The target is polyhydroxyalkanoic acid system protein from Myxococcia.

Target sequence: MAKVVVQQNHSLSPDEAISKIAGFQEMMAKYGVKAKWKGHHADLKGLGVSGSIDVSDSEVVVTLKLGMMAKAAGVDADRLKKSIEKRLGPALSDG

Starting minibinder sequence: SEEFKRAVEEFIERFSKEMFEFDERVERKPHRDAEELERLIDAIIEAADRIERIFERIESEEDEEEIRRLIEEAEELFEQLKELERSQ

A model of the two together, with the target as the first chain:
């Protein structure tokens, strides 16, 4: 089992941070990953993927676990991590 | 046997790629009803969860006949998804 953890600092409120990553969530949904939010925590589910998004006053942490199906289909954990970092960093940068 | 184990690994790889391609087609195709799309995506995710557990069992199973049965179960789940998508 491969695990991906991406942490991004932010200086926003949790509600503002969630609003800023809505585009990231929308992109994930197009690739079959759904987010179910409870407060500032989301459970993530997709094809051979599970995980979470945790939003605090100072950071956003995305955690993903890649199962056998994702790995067999050629999903690369390091590339996925870098792809998430490339999208979360700009989204949470407040200029 | 090593020959059988290799065939199973190739099956898992091919099956997984086909599932991802199927999901991509479903996600990219215009749908008239957002609720219908959401239900289909939920079914895909649920089937994928079941298939993941089937693959885990295959990895720990030594009986070739049981592995063949598990493969058939995974294929049946995928066929059910394809039929659901066609029925929309």

All structures here are computed models of the complex, and the binding outcomes are predictions drawn from them rather than measurements.

## Round 1: F55W

With F55W in binder helix 2, computed binding goes down sharply. Phe55 rests against the target's Met68 in the starting design, whereas the mutant cannot be placed reliably on the target. The larger indole ring may not fit beside that methionine. The starting design remains the parent sequence.

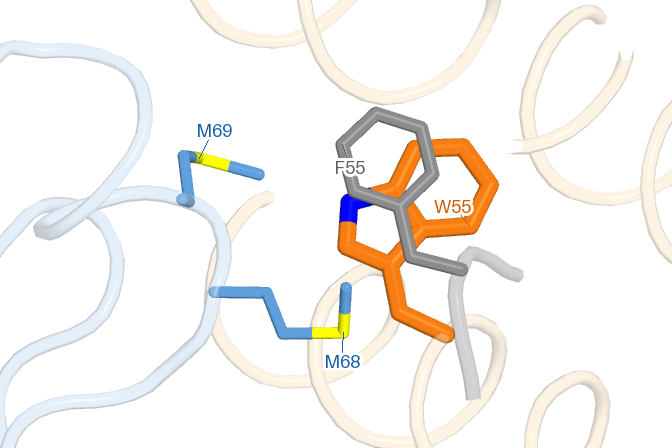
F55W beside target Met68 and Met69, with the old side chain in gray, the new one in orange and target residues in blue. In every panel, a dashed line is a polar contact in that particular model; the text counts only contacts that most of the models share.

## Round 2: E52D

E52D leaves predicted affinity about the same. In helix 2, Glu52 lies against target Gly67 and Met68 and hydrogen bonds to the backbone of Met68 and Met69. The shorter aspartate keeps those bonds but gives up packing against Met68, which binder Glu56 picks up. Either carboxylate apparently serves this loop. The parent sequence keeps Glu52.

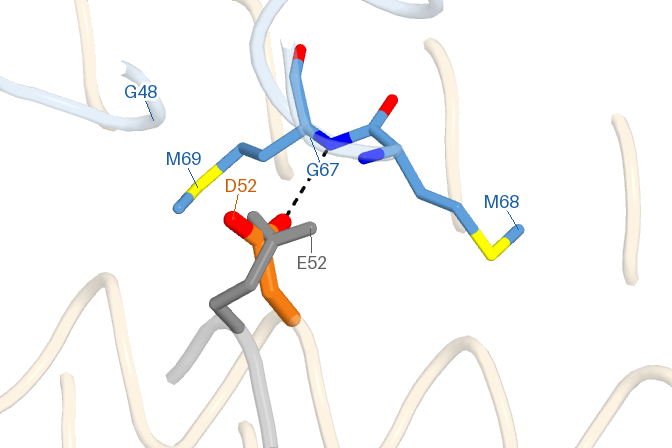
E52D with target Gly48, Gly67, Met68 and Met69.

## Round 3: F20L and A48I

Pairing F20L with A48I greatly decreases predicted affinity. Phe20 of helix 1 covers a hydrophobic patch of target Leu47, Met69, Ala70, Ala73 and Val75, while Ala48 of helix 2 meets Leu47. The mutant has no dependable binding mode. Lost aromatic surface or crowding at position 48 could be responsible, and both mutations are dropped.

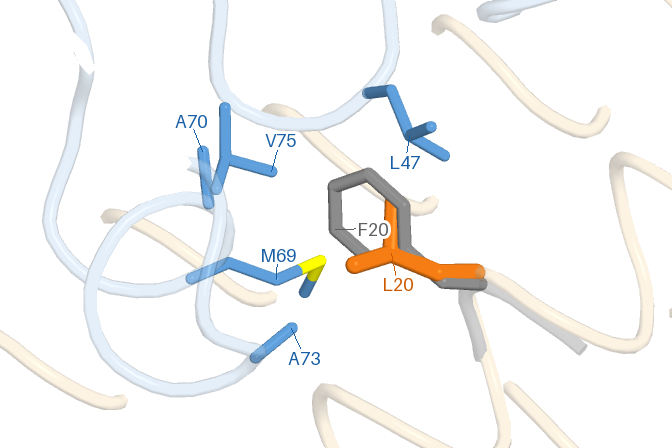
F20L among target Leu47, Met69, Ala70, Ala73 and Val75.

## Round 4: F55V

Computed binding goes down steeply with F55V, and the model finds no trustworthy placement. Valine is probably too short to replace the ring against target Met68. Since tryptophan also fares badly, this position seems to need something close to the size and shape of phenylalanine, which stays.

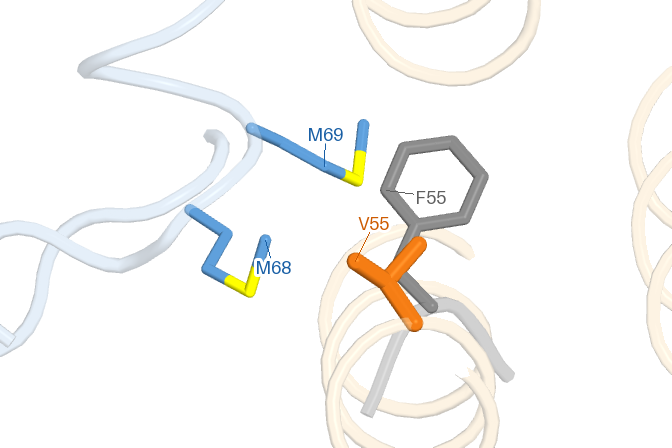
F55V next to target Met68 and Met69.

## Round 5: I12F and E52R

Predicted affinity decreases when I12F and E52R are combined. The binder docks differently: helix 1 position 12, formerly grazing target Met68 and Ala72, now lies against Lys34 and Lys45. Binder Arg52 only brushes target Leu47 and Ala73, and the backbone hydrogen bonds are gone. Arginine cannot replace a carboxylate as an acceptor, though either mutation could drive the rearrangement. Neither is kept.

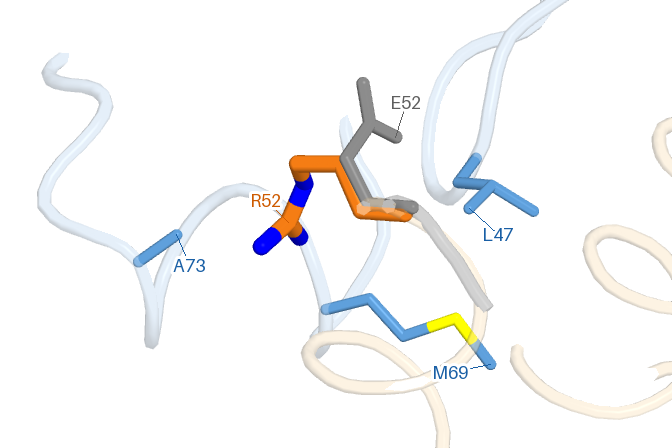
E52R near target Leu47, Met69 and Ala73, with the old binder laid onto the new pose.

## Round 6: E13M

E13M sends computed binding down. Glu13 of helix 1 only skims target Ala72, but the methionine meets target Lys34 and Lys45 in a shifted pose. Binder Ser16 loses target Ala72 and Ala73, and binder Lys17 loses Ala73. Added hydrophobic surface at this edge may encourage a poorer arrangement, and the parent sequence stands.

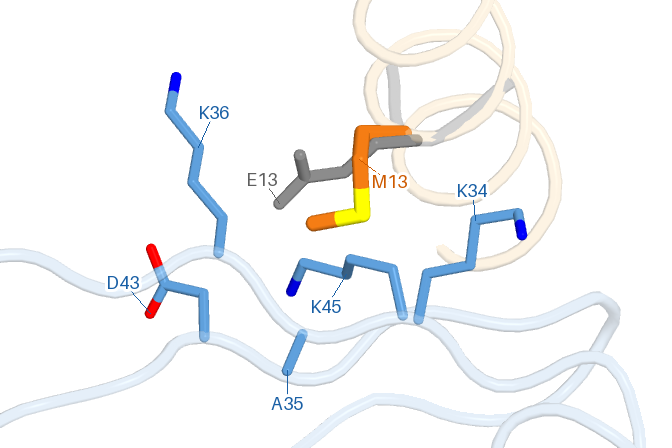
E13M with target Lys34, Ala35, Lys36, Asp43 and Lys45, the old binder superimposed on the new pose.

## Round 7: D23E and A48L

D23E with A48L brings a large decrease in predicted affinity. Binder Asp23, in helix 1, and Ala48 both touch target Leu47, and lengthening the two leaves no reliable model of the complex. As in round 3, a bulkier residue at 48 may crowd Leu47, but neither round isolates that effect. The pair is discarded.

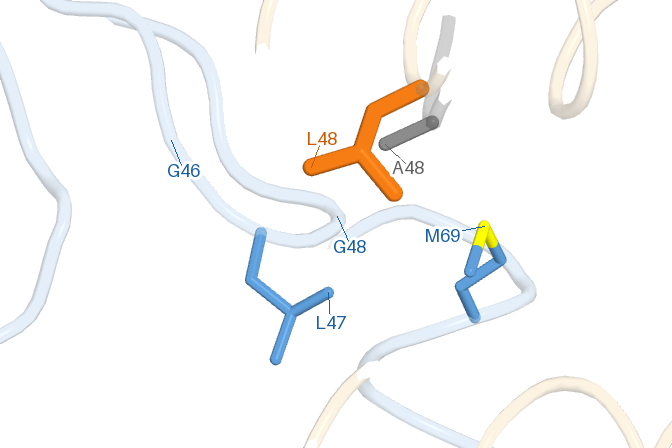
A48L beside target Gly46, Leu47, Gly48 and Met69.

## Round 8: E21R and D23Q

With E21R and D23Q in helix 1, computed binding goes up. Position 21 makes no lasting contact with the target before or after, and Gln23 sits against target Leu47 as the aspartate does. A neutral amide may be easier to bury beside leucine, while Arg21 could act through overall charge or helix stability. Their contributions cannot be separated, and both enter the parent sequence.

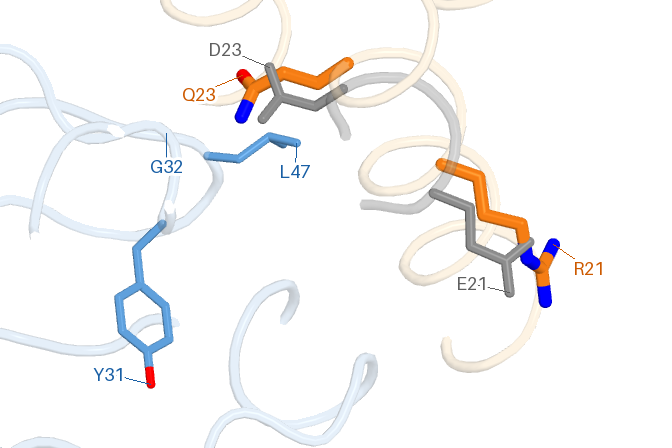
D23Q and E21R, shown with target Tyr31, Gly32 and Leu47.

## Round 9: F20I

On its own, F20I decreases predicted affinity. Isoleucine retains target Leu47 and Ala73 but no longer reaches Met69, Ala70 or Val75. Binder Ser16 and Lys17 also lose target Ala72 and Ala73, respectively. A new contact between binder Ala48 and target Met69 apparently fails to make up for the ring's broad coverage, and Phe20 stays.

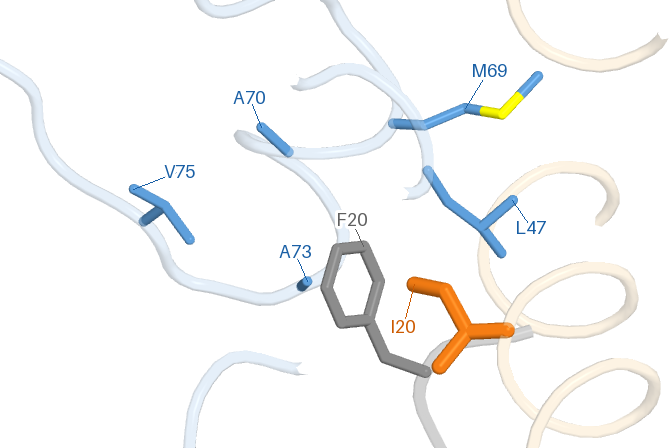
F20I among target Leu47, Met69, Ala70, Ala73 and Val75.

## Round 10: E13K and Q23L

Computed binding holds roughly steady with E13K and Q23L. Binder Lys13 settles against target Ala72, and Leu23 maintains the contact with target Leu47. Elsewhere, binder Ala48 gains target Met69 while binder Met19 loses Leu47. These exchanges bring no clear net benefit, and the parent sequence is unchanged.

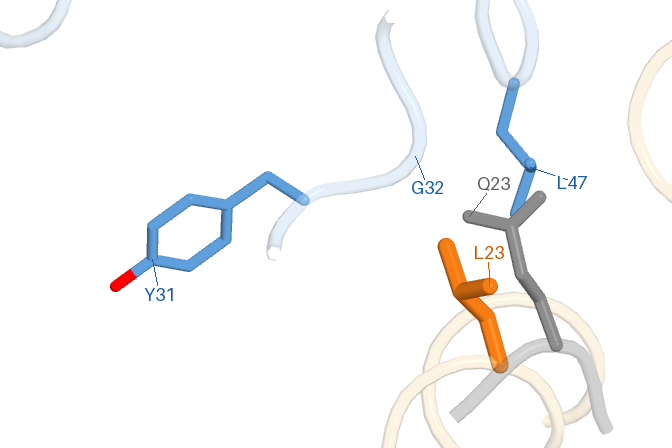
Q23L with target Tyr31, Gly32 and Leu47.

## Round 11: E59V

E59V makes little difference to predicted affinity. Glutamate and valine at this helix 2 position both touch target Met68, and binder Ala48 again gains target Met69. The contact with Met68 seems not to depend on charge. The mutation is not carried forward.

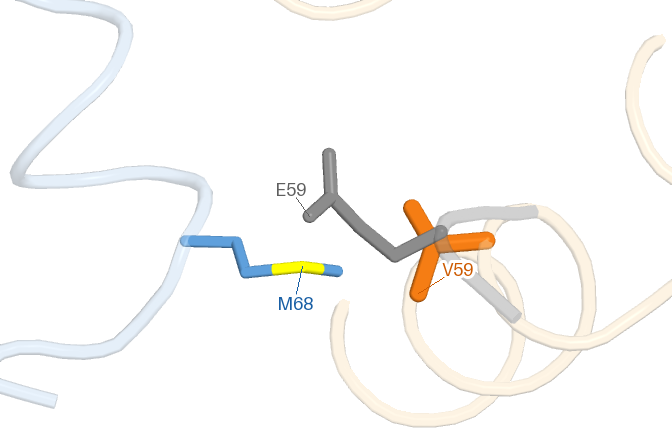
E59V beside target Met68.

## Round 12: F55W and E56M

Together, F55W and E56M take computed binding far down. In the parent sequence, Phe55 contacts target Met68 and Met69, but tryptophan keeps only Met68. Binder position 56 loses its faint touch on Met68, and binder Ser16 parts from target Ala72 and Ala73. This agrees with the poor tryptophan fit inferred in round 1, although E56M may contribute. Both are set aside.

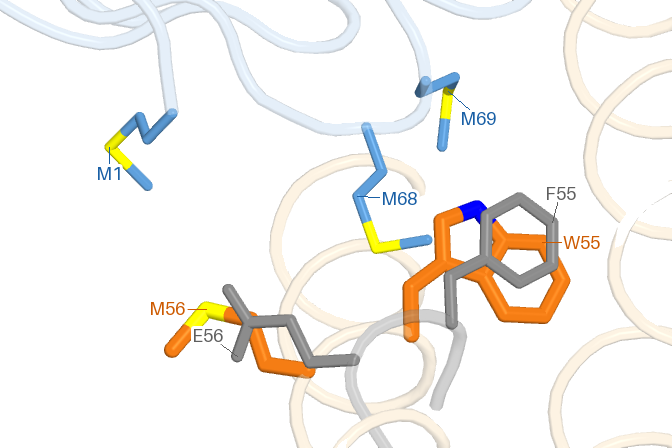
F55W and E56M with target Met1, Met68 and Met69.

## Round 13: I12L and F20I

Predicted affinity is essentially unchanged when I12L accompanies F20I. Leu12 now rests on target Met68, and Ile20 meets target Leu47, Ala72 and Ala73. Binder Ser16 and Lys17 lose their contacts with those alanines, but binder Ala48 and Glu52 gain packing against target Met69, with Glu52 also reaching target Gly48. Comparison with round 9 suggests that I12L offsets the loss of the ring, perhaps through closer packing around the methionines. The parent sequence stands.

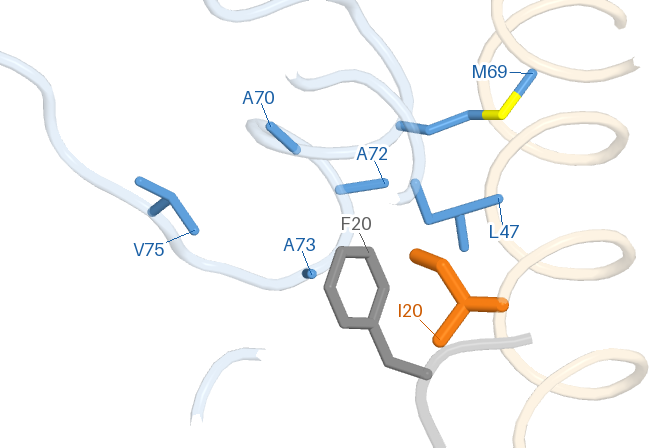
F20I with target Leu47, Met69, Ala70, Ala72, Ala73 and Val75.

## Round 14: I12L and E52M

Combining I12L with E52M sharply decreases predicted affinity, and the binder's placement becomes uncertain. Methionine cannot reproduce the hydrogen bonds from Glu52 to the backbone of target Met68 and Met69. Because I12L is tolerated in round 13, E52M is the likelier cause, though it is not tested alone. Neither is retained.

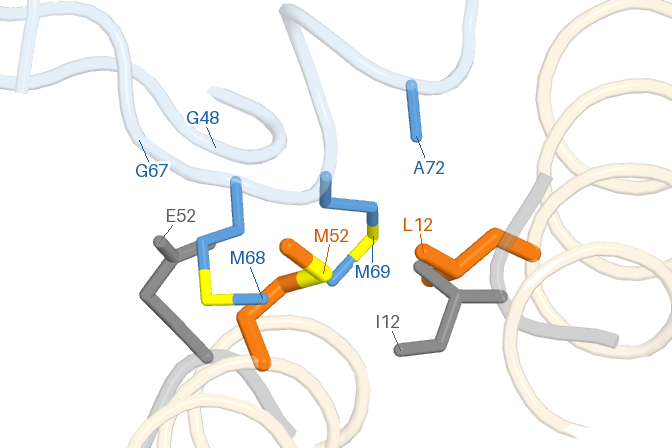
E52M and I12L with target Gly48, Gly67, Met68, Met69 and Ala72, the variant laid onto the earlier design's pose.

## Round 15: Q23L

Q23L alone leaves computed binding about level. Leucine takes over the contact with target Leu47, and binder Ala48 gains target Met69. Position 23 thus accepts either of these uncharged side chains, with no evident reward for more hydrophobicity. Gln23 remains.

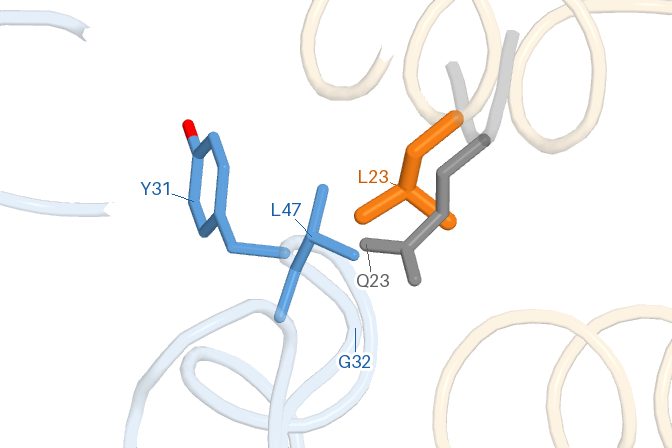
Q23L near target Tyr31, Gly32 and Leu47.

## Round 16: E27L

Predicted affinity increases with E27L. Glu27, late in helix 1, only grazes target Ala29 and Gly32, whereas leucine lies against Lys30 and Tyr31 in a target helix. A nonpolar side chain plausibly suits the hydrocarbon portions of these residues and extends the interface. Leu27 joins the parent sequence.

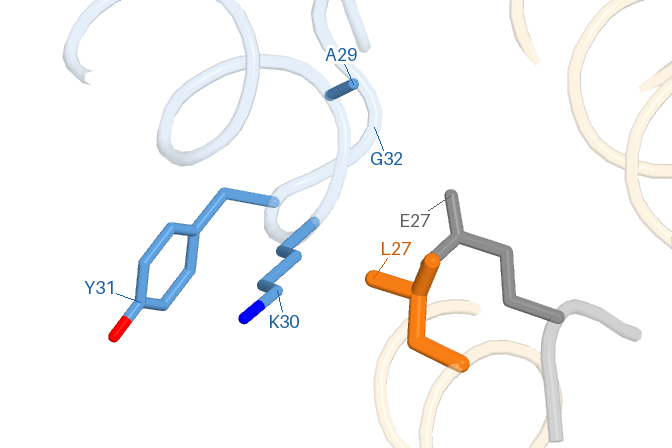
E27L with target Ala29, Lys30, Tyr31 and Gly32.

## Round 17: I44M and E52L

With I44M and E52L in helix 2, computed binding goes down heavily. Met44 hardly reaches target Leu47, which Ile44 sits against. Leu52 still touches target Met68 but loses Gly67 and the backbone hydrogen bonds, while target Met69 trades binder Phe20 for Met19. The missing carboxylate is a likely cost, though looser packing at 44 may add to it. Both mutations are dropped.

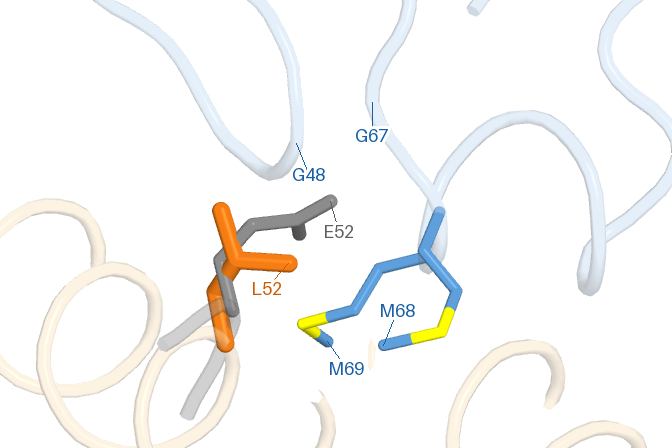
E52L with target Gly48, Gly67, Met68 and Met69.

## The resulting design

The best design is that of round 16, carrying E21R, D23Q and E27L. Its predicted affinity is far above that of the start, and its interface is modeled with confidence.

Final sequence: SEEFKRAVEEFIERFSKEMFRFQERVLRKPHRDAEELERLIDAIIEAADRIERIFERIESEEDEEEIRRLIEEAEELFEQLKELERSQ

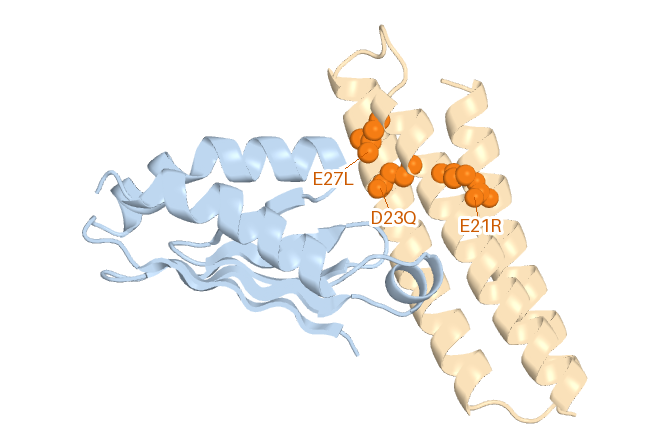
The final complex, with the target in pale blue, the binder in pale orange and side chains that differ from the start as orange spheres.

## What the target wants

The predictions favor closely fitted hydrophobic packing around the target's loop residues Leu47, Met68 and Met69. Binder Phe20 spans the patch from Leu47 to Val75, and Phe55 covers both methionines. Binder Met19, Ile44 and Ala48 surround Leu47, binder Ile51 meets Met69, and binder Ser16 and Lys17 lie against target Ala73.

The favored polar anchor is a carboxylate at binder position 52, either glutamate or aspartate, bonded to the backbone of target Met68 and Met69. The final model also retains salt bridges from binder Glu38 and Asp42 to target Lys34, and from binder Asp49 to target Lys45, although no round tests them. Along helix 1, the predictions favor leucine at 27 and, alongside Arg21, an uncharged residue at 23. Gln23 hydrogen bonds to the backbone of target Tyr31 in the final model, though leucine does about as well where tried.

The models argue against tryptophan or valine at binder position 55, methionine at 13, and shrinking Phe20 without compensation such as I12L. Enlarging Ala48 and removing the acid at 52 also look best avoided, although that evidence comes only from paired mutations.